# Review of a minibinder interface with a Bacteroidota transcription elongation factor

## The starting design and how it sits

The starting design is a 68-residue minibinder, two helices joined by a loop, set against a transcription elongation factor from Bacteroidota (possibly one domain of the full protein).

Target sequence: MKNRIDKNRILEDCIQKQNELIENYKKREAEINEDTFSQKESASQSEDRRAGKYELLKAIGDELAFAQQGLAFLDSLDVTKESSVVEPGAAVVTDQLTFFIGISSEKVEMDGVTIVGISTKAPIYANMRGLEKGSSFQFNDTNYVIEDLY

Starting binder sequence: MRERSESDEKLIRPARRFKKYFKSILESEEFDEEYDEFNYDREERKRRLKRIAAALMKLIDELEEEEQ

Here is the predicted structure of the unmutated complex.
């Protein structure tokens, strides 16, 4: 039996990275907003250049909302239980790499194991959801064998 | 050529800092990876980040047109 990567370690890494992302955008949002809190501001023509600033702040806010939604989903996962099927919170060990069903992430290596986060909206998840250890699935002409599932 | 207002001066510095930060994201190995069909949310994230980049560049260009 291969050494399993502790799912708490995987989840904590995801949460830490998500929190860092949120913190960085909040910092940049605050820096852009620093001098917009003038109580004297109005819809005057001298403030037309603020439309571009507003568009930027809206774009940052949309990214923050998306990131916070991902963090909330991660916080809802129970990784203390061993999953018997591919579902949220499961670690899916394949002959190619290990998938963690949570939010989308970059590939990371933990103890020589390549792990990638997959959201339930990812196309590949539709092909593996509900499968059990020993099952196979195909995605983009690549066959995956589920060698372990937890 | 018009002089920058105090409001514009206070805005251009944080906008330039954000540009430097955001440029590092857009040039990072993580952002330059090929489309990964595993991560549909990743492509949507790229589109959102490019929207931020476009808004930021437009703001900086508008502010710098008034700079000497």
């Amino acid at each position: 039996m291969k050494n399993r990567i502790d799912k708490n370690r995987i989840l904590e890494d995801c949460i830490q990275k998500q929190n860092e992302l949120i913190e960085n955008y909040k910092k940049r949002e605050a820096e852009i907003n620093e001098d917009t809190f003038s109580q004297k501001e109005s819809a005057s023509q001298s403030e037309d250049r603020r439309a571009g600033k507003y568009e930027l702040l809206k774009a940052i806010g949309d990214e923050l909302a998306f990131a916070q939604q991902g963090l909330a989903f991660l916080d809802s996962l129970d990784v203390t239980k061993e999953s018997s099927v591919v579902e949220p919170g499961a670690a899916v060990v394949t002959d190619q790499l290990t998938f963690f069903i949570g939010i989308s992430s970059e590939k990371v290596e933990m103890d020589g194991v390549t792990i990638v986060g997959i959201s339930t909206k990812a196309p590949i998840y539709a092909n593996m959801r509900g499968l059990e250890k020993g099952s196979s699935f195909q995605f983009n002409d690549t066959n995956y064998v589920i060698e372990d599932l937890y | 050529m018009r002089e920058r207002s105090e409001s514009d001066e206070k805005l251009i510095r944080p906008a330039r800092r954000f540009k430097k930060y955001f440029k590092s994201i857009l040039e990072s190995e993580e952002f330059d990876e090929e489309y990964d069909e595993f991560n549909y949310d990743r492509e949507e994230r790229k589109r959102r980040l490019k929207r931020i980049a476009a808004a930021l560049m437009k703001l900086i260009d508008e502010l710098e047109e008034e700079e000497q």

Every structure here is computed, and each gain, loss or lack of change is likewise an estimate, with nothing measured.

Both binder helices lie against the target's helices. From helix 1, binder Phe18 packs on target Arg28, Leu56 and Ile60. From helix 2, binder Ile52, Ala55, Leu56 and Leu59 cover the target from Gly52 to Glu63. In the loop, binder Phe38 reaches a hydrophobic patch that includes target Phe99, Ile124 and Phe139.

Each mutant is made from, and compared with, the best design so far. Below, residues belong to the binder unless marked as the target's.

## The loop and the two helix faces

Glu37→Leu is expected to make little difference and is not kept. Both side chains only graze target Phe139 and Asn140 from the loop, so leucine probably finds too little surface to bury.

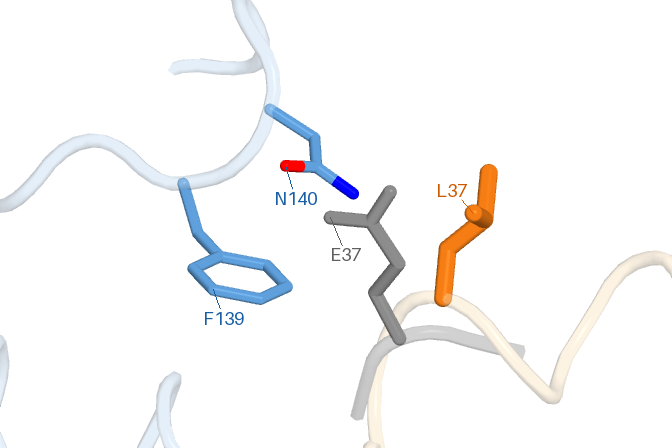
Glu37→Leu beside target Phe139 and Asn140, with the old side chain in gray, the new in orange and target residues in blue. These views use one predicted model apiece and draw its polar contacts as dashes; some don't hold up in repeat predictions, and the text doesn't count them.

Arg17→Tyr/Arg51→Tyr brings a large predicted loss and is dropped. In the starting design, Arg17 on helix 1 forms a salt bridge with target Glu31, while Arg51 on helix 2 pairs with target Asp62, packs on target Ala59 and lies near the like charge of target Lys58. The mutant cannot be placed on the target with confidence. Lost charge pairs or bulky rings could be responsible, and neither mutation can be singled out.

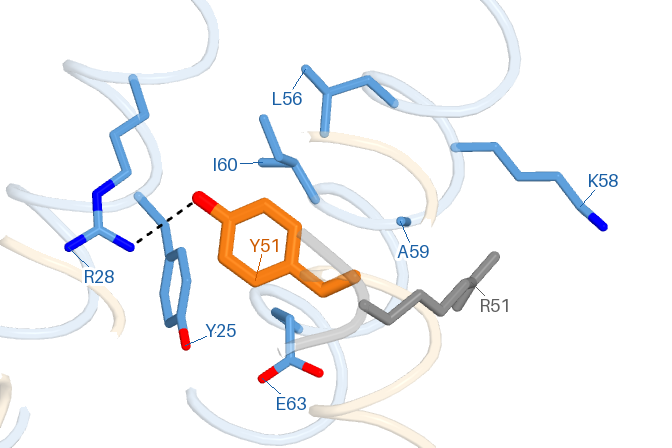
Arg51→Tyr with target Tyr25, Arg28, Leu56, Lys58, Ala59, Ile60 and Glu63.

Pro14→Ala is expected to help, and this mutant becomes the best design so far. Both residues pack on target Glu31, so the contacts do not explain the gain. Proline lacks the backbone NH needed for a helical hydrogen bond, and alanine may let helix 1 form more regularly.

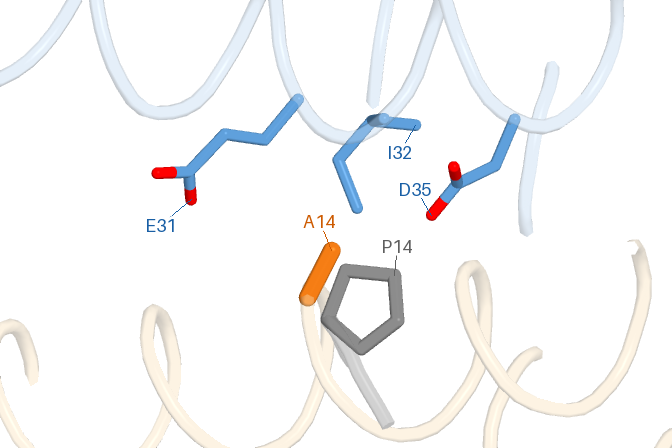
Pro14→Ala near target Glu31, Ile32 and Asp35.

The Asp36→Thr/Leu56→Phe mutant is expected to be a much weaker binder and is discarded. Asp36 in the loop has no lasting target contact, whereas Leu56 on helix 2 packs against the target's own Leu56. No reliable pose emerges for the mutant. Crowding by the phenyl ring is plausible, though the loop mutation may contribute.

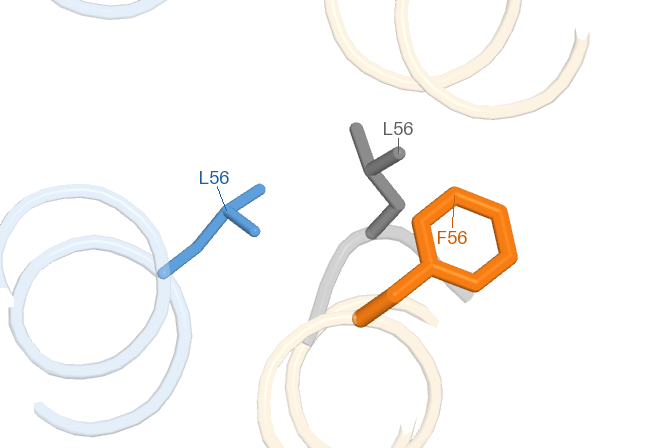
Binder Leu56→Phe opposite target Leu56.

Ile25→Leu gives a predicted loss, so isoleucine stays. Either side chain only brushes target Tyr25 from helix 1. Elsewhere, Phe38 gains packing on target Tyr144 and Arg51 loses it on target Ala59. The binder may sit slightly differently, but the local contacts offer no clear cause.

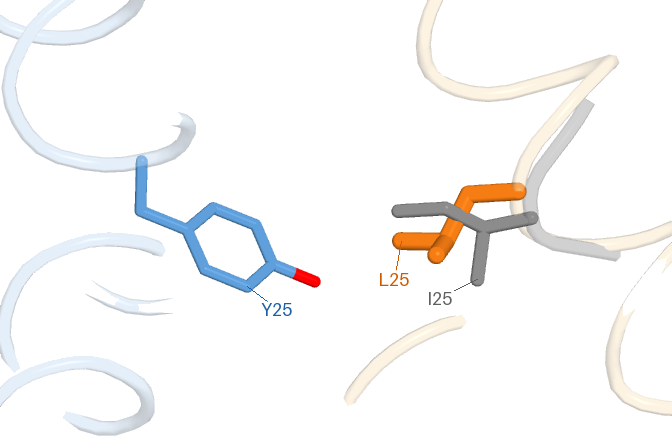
Binder Ile25→Leu next to target Tyr25.

Phe38→Met is predicted to be neutral and is not adopted. Phenylalanine packs on target Leu97, Phe99, Ile118, Ile124 and Phe139. Methionine retains target Phe99, Ile124 and Phe139, and its backbone hydrogen-bonds to that of target Ile124. The patch appears to accept a flexible hydrophobic chain in place of a ring.

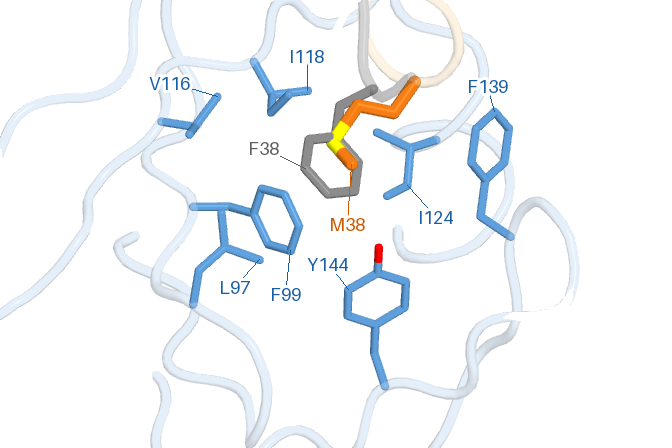
Phe38→Met among target Leu97, Phe99, Val116, Ile118, Ile124, Phe139 and Tyr144.

## The near ends of the two helices

With Ala15→Thr/Arg45→Gln, the design is expected to be a stronger binder, and both mutations are carried forward. Ala15 on helix 1 lightly touches target Ile32, and Arg45 on helix 2 skims target Leu21 and Glu63. Neither replacement holds a steady contact. However, Phe18 now packs on target Ile32, and Tyr21 and Ile25 on target Tyr25, while Arg51 leaves target Ala59. Helix 1 may settle more closely, though the credit cannot be divided between the mutations.

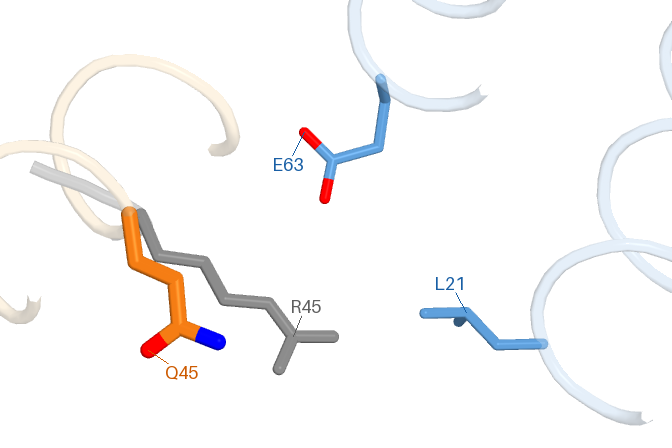
Arg45→Gln with target Leu21 and Glu63.

Asp8→Lys yields a predicted gain and joins the best design so far. Asp8, early in helix 1, forms a salt bridge with target Arg50, which lysine hardly reaches. Lys58 also loses its packing on target Ala51. These losses do not account for the improvement, but they suggest that this salt bridge is dispensable.

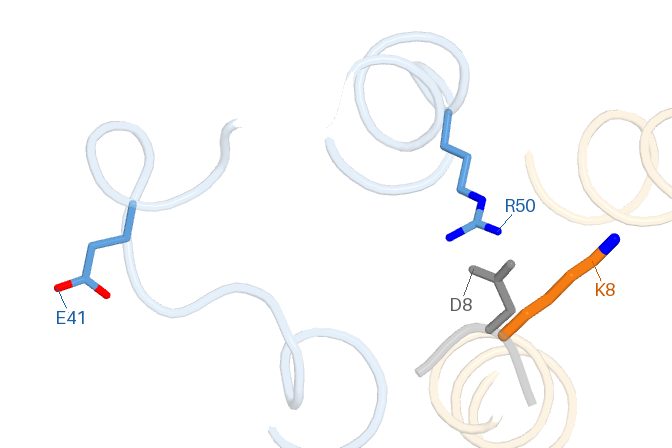
Asp8→Lys near target Glu41 and Arg50.

No real change is expected from Tyr40→Asn, which is set aside. At the start of helix 2, both residues pack on target Pro123. Phe38 picks up target Ile118 as Tyr35 loses target Val116. An aromatic ring against the proline seems unnecessary.

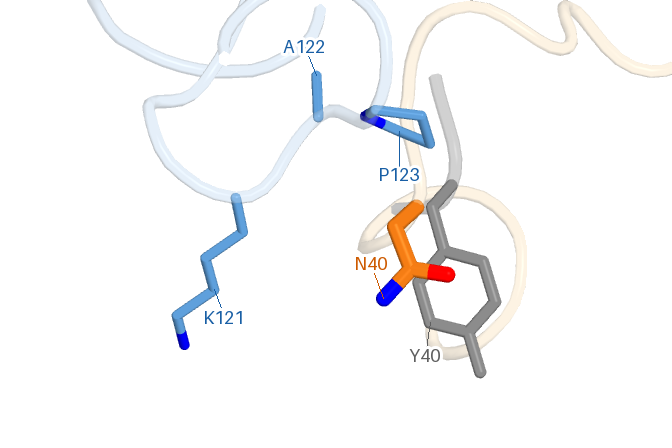
Tyr40→Asn beside target Lys121, Ala122 and Pro123.

## Helix 2 and the charged residues of helix 1

Arg42→Met/Leu59→Val is expected to hurt badly and is not retained. Both positions are on helix 2. Met42 packs on target Ser104, where arginine has no stable contact. Leu59 rests on target Gly52 and Lys53, whereas valine meets target Gly52 and Leu56. Glu62 loses its packing on target Arg50 and its hydrogen bond to the backbone of target Ala51, and Leu11 leaves target Ile32. The shorter valine may disturb the seating of the helix, but it is not tested alone.

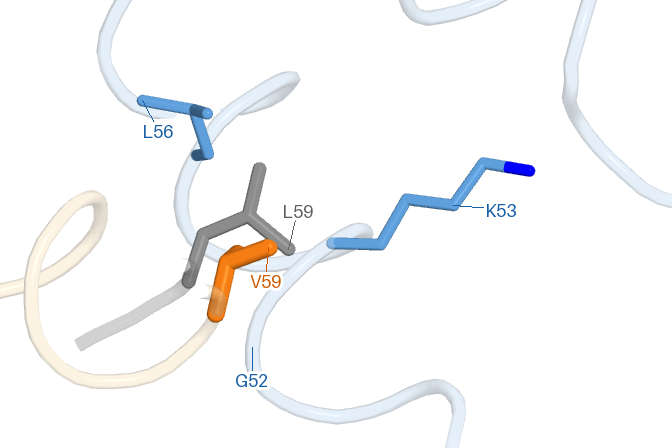
Leu59→Val against target Gly52, Lys53 and Leu56.

Arg17→Asp leaves predicted binding about the same, and arginine is kept. The salt bridge with target Glu31 becomes a pairing of like charges, and Glu34 loses its bridge to target Lys107. Tolerance of this reversal suggests that the Arg17 bridge contributes little. That points toward position 51 in the earlier double tyrosine mutant, without clearing the bulk of Tyr17.

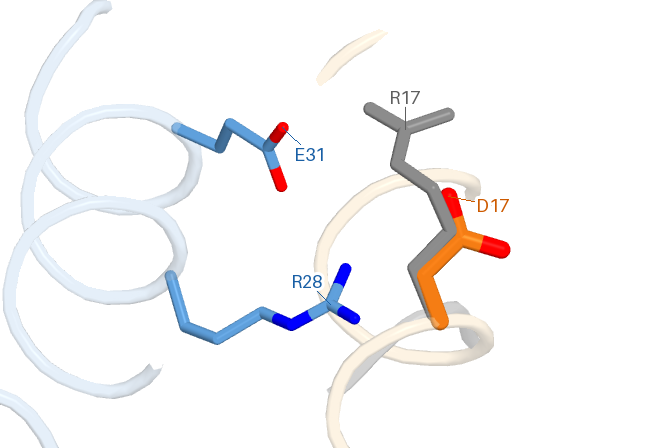
Arg17→Asp near target Arg28 and Glu31.

Neither gain nor loss is predicted for Glu29→Ser, so it is left out. Glu29, late in helix 1, makes no steady contact, and serine only just reaches target Glu106. Ile25 loses its packing on target Tyr25 without evident cost.

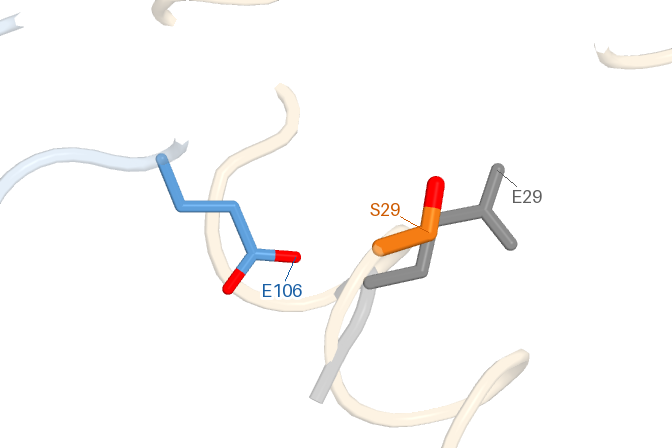
Glu29→Ser near target Glu106.

Ala55→Leu carries a large predicted loss, and alanine remains. Both residues pack on target Glu55 and Leu56 from the middle of helix 2. Although some contacts form elsewhere, three along helix 1 disappear: Leu11 with target Arg50, Ala14 with target Ile32, and Phe18 with target Leu56. The likely reading is that the helices meet closely here, so extra bulk wedges the binder out of position.

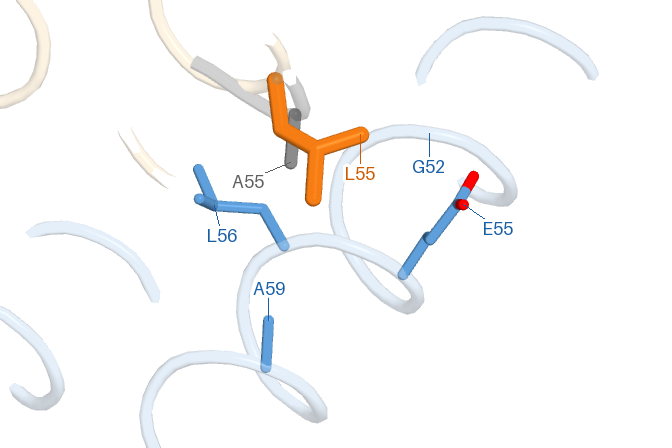
Ala55→Leu facing target Gly52, Glu55, Leu56 and Ala59.

The Glu66→Tyr mutant is expected to be a weaker binder and goes no further. Near the end of helix 2, Glu66 forms a salt bridge with target Arg50, while tyrosine finds no lasting partner. The Glu34 bridge to target Lys107 and the packing of Lys58 on target Glu55 also go. The carboxylate probably helps hold this end of the helix.

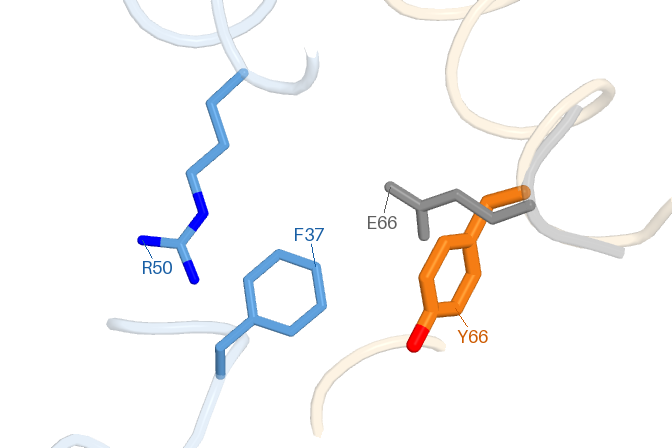
Glu66→Tyr with target Phe37 and Arg50.

## The approach to the loop and the hydrophobic contacts

Asp32→Ser is expected neither to help nor to hurt, and is not taken up. Asp32, at the end of helix 1, packs against the like-charged target Glu106, and serine gives up that contact. Glu30 then approaches the same target glutamate, which may cancel any relief from repulsion.

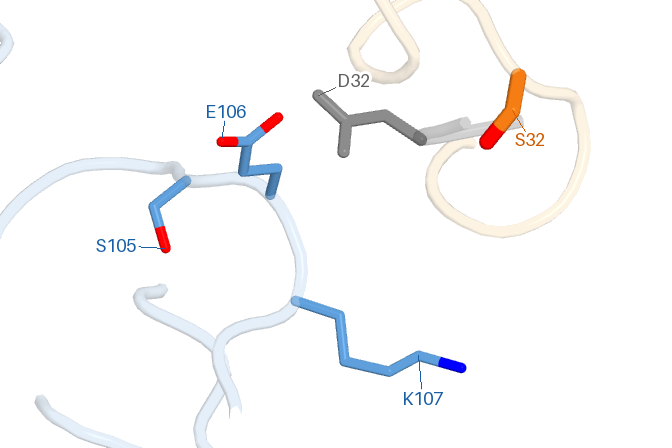
Asp32→Ser beside target Ser105, Glu106 and Lys107.

For Ser28→Thr the prediction is essentially unchanged, and serine stays. Both side chains make only glancing contact with target Glu106 from helix 1, so the added methyl group seems to have little to pack against.

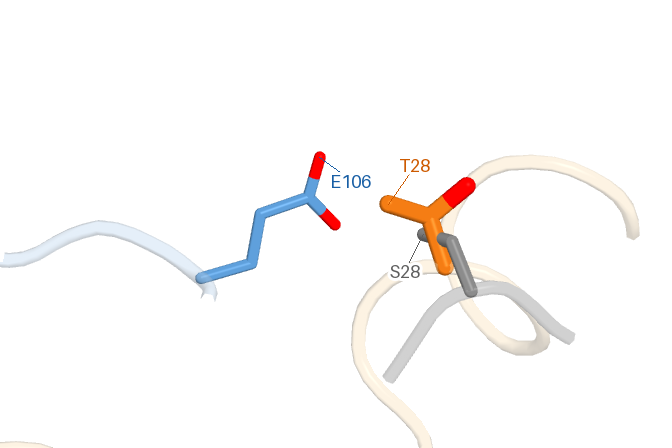
Ser28→Thr near target Glu106.

Glu30→Lys has no appreciable predicted effect and is passed over. Neither residue keeps a contact with the target from this point on helix 1. Lysine could in principle pair with target Glu106, but no such bridge forms.

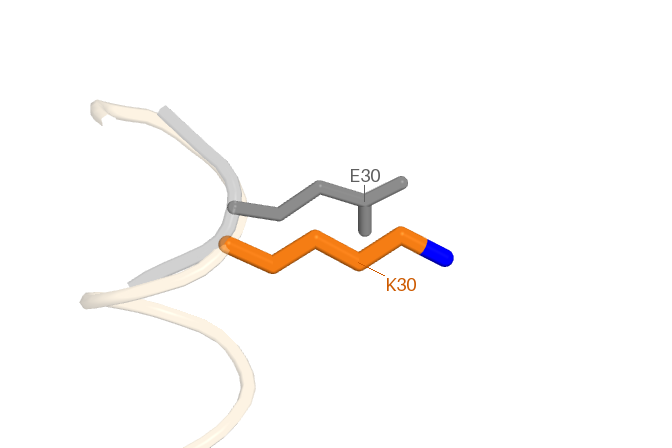
Glu30→Lys, with no target residue close enough to be drawn.

Leu56→Val is expected to weaken binding greatly, so leucine is retained. Valine still packs on target Leu56, but Glu34 loses target Lys107, Tyr35 loses target Val116, and Glu62 no longer packs on target Arg50. Valine is shorter and less suited to a helix, and may support the binder's pose poorly. Together with the earlier phenylalanine double mutant, this suggests a site fitted closely to leucine.

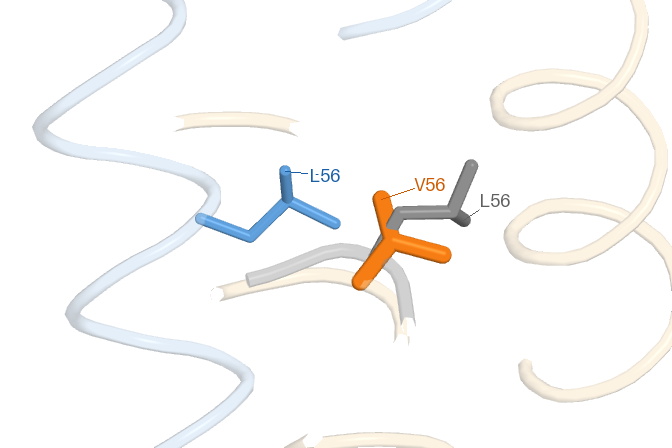
Binder Leu56→Val opposite target Leu56.

Phe38→Ile is expected to bind about as well as the best design so far, which stands. Isoleucine keeps target Ile124 and Phe139 but gives up target Phe99 and Tyr144, and the Glu34 bridge to target Lys107 is lost. As with methionine, partial hydrophobic coverage of this patch appears sufficient.

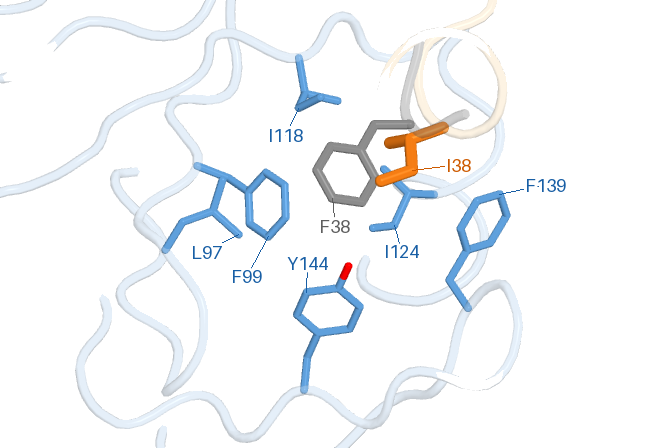
Phe38→Ile among target Leu97, Phe99, Ile118, Ile124, Phe139 and Tyr144.

## The final design

The best design overall carries Asp8→Lys/Pro14→Ala/Ala15→Thr/Arg45→Gln. It is expected to be a much stronger binder than the starting design, and its interface is modelled with confidence.

Final binder sequence: MRERSESKEKLIRATRRFKKYFKSILESEEFDEEYDEFNYDREEQKRRLKRIAAALMKLIDELEEEEQ

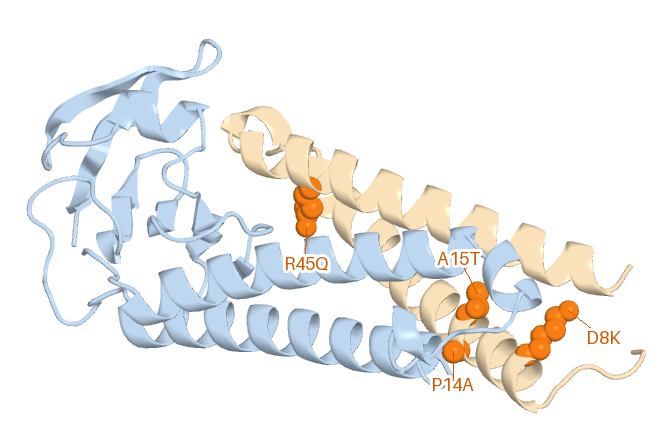
The whole final complex, with the target in pale blue, the binder in pale orange and the side chains that differ from the start as orange spheres.

## What this target wants from a binder

The predictions favor a close hydrophobic fit around target Leu56. On helix 2, that means a small residue at binder position 55 and leucine at 56. Leucine at 59 is also the safer choice, though the evidence comes from a double mutant. An acidic residue at 66 is favored for pairing with target Arg50. Ile52, Glu62 and the Arg48 bridge to target Glu63 add modelled contacts but are not themselves tested.

On helix 1, the predictions favor alanine over proline at 14, isoleucine over leucine at 25 and lysine over aspartate at 8, along with Thr15 paired with Gln45 on helix 2. Leu11, Phe18 and Tyr21, also untested, supply much of this helix's packing, on target residues that include Tyr25, Ile32 and Leu56. In the loop, position 38 covers target Ile124 and Phe139 about equally well with phenylalanine, methionine or isoleucine.

The single mutations tried at binder positions 17, 28, 29, 30, 32, 37 and 40 make little predicted difference. The changes to avoid are added bulk at 55, departures from leucine at 56, loss of the acid at 66, and tyrosines at 17 and 51 together.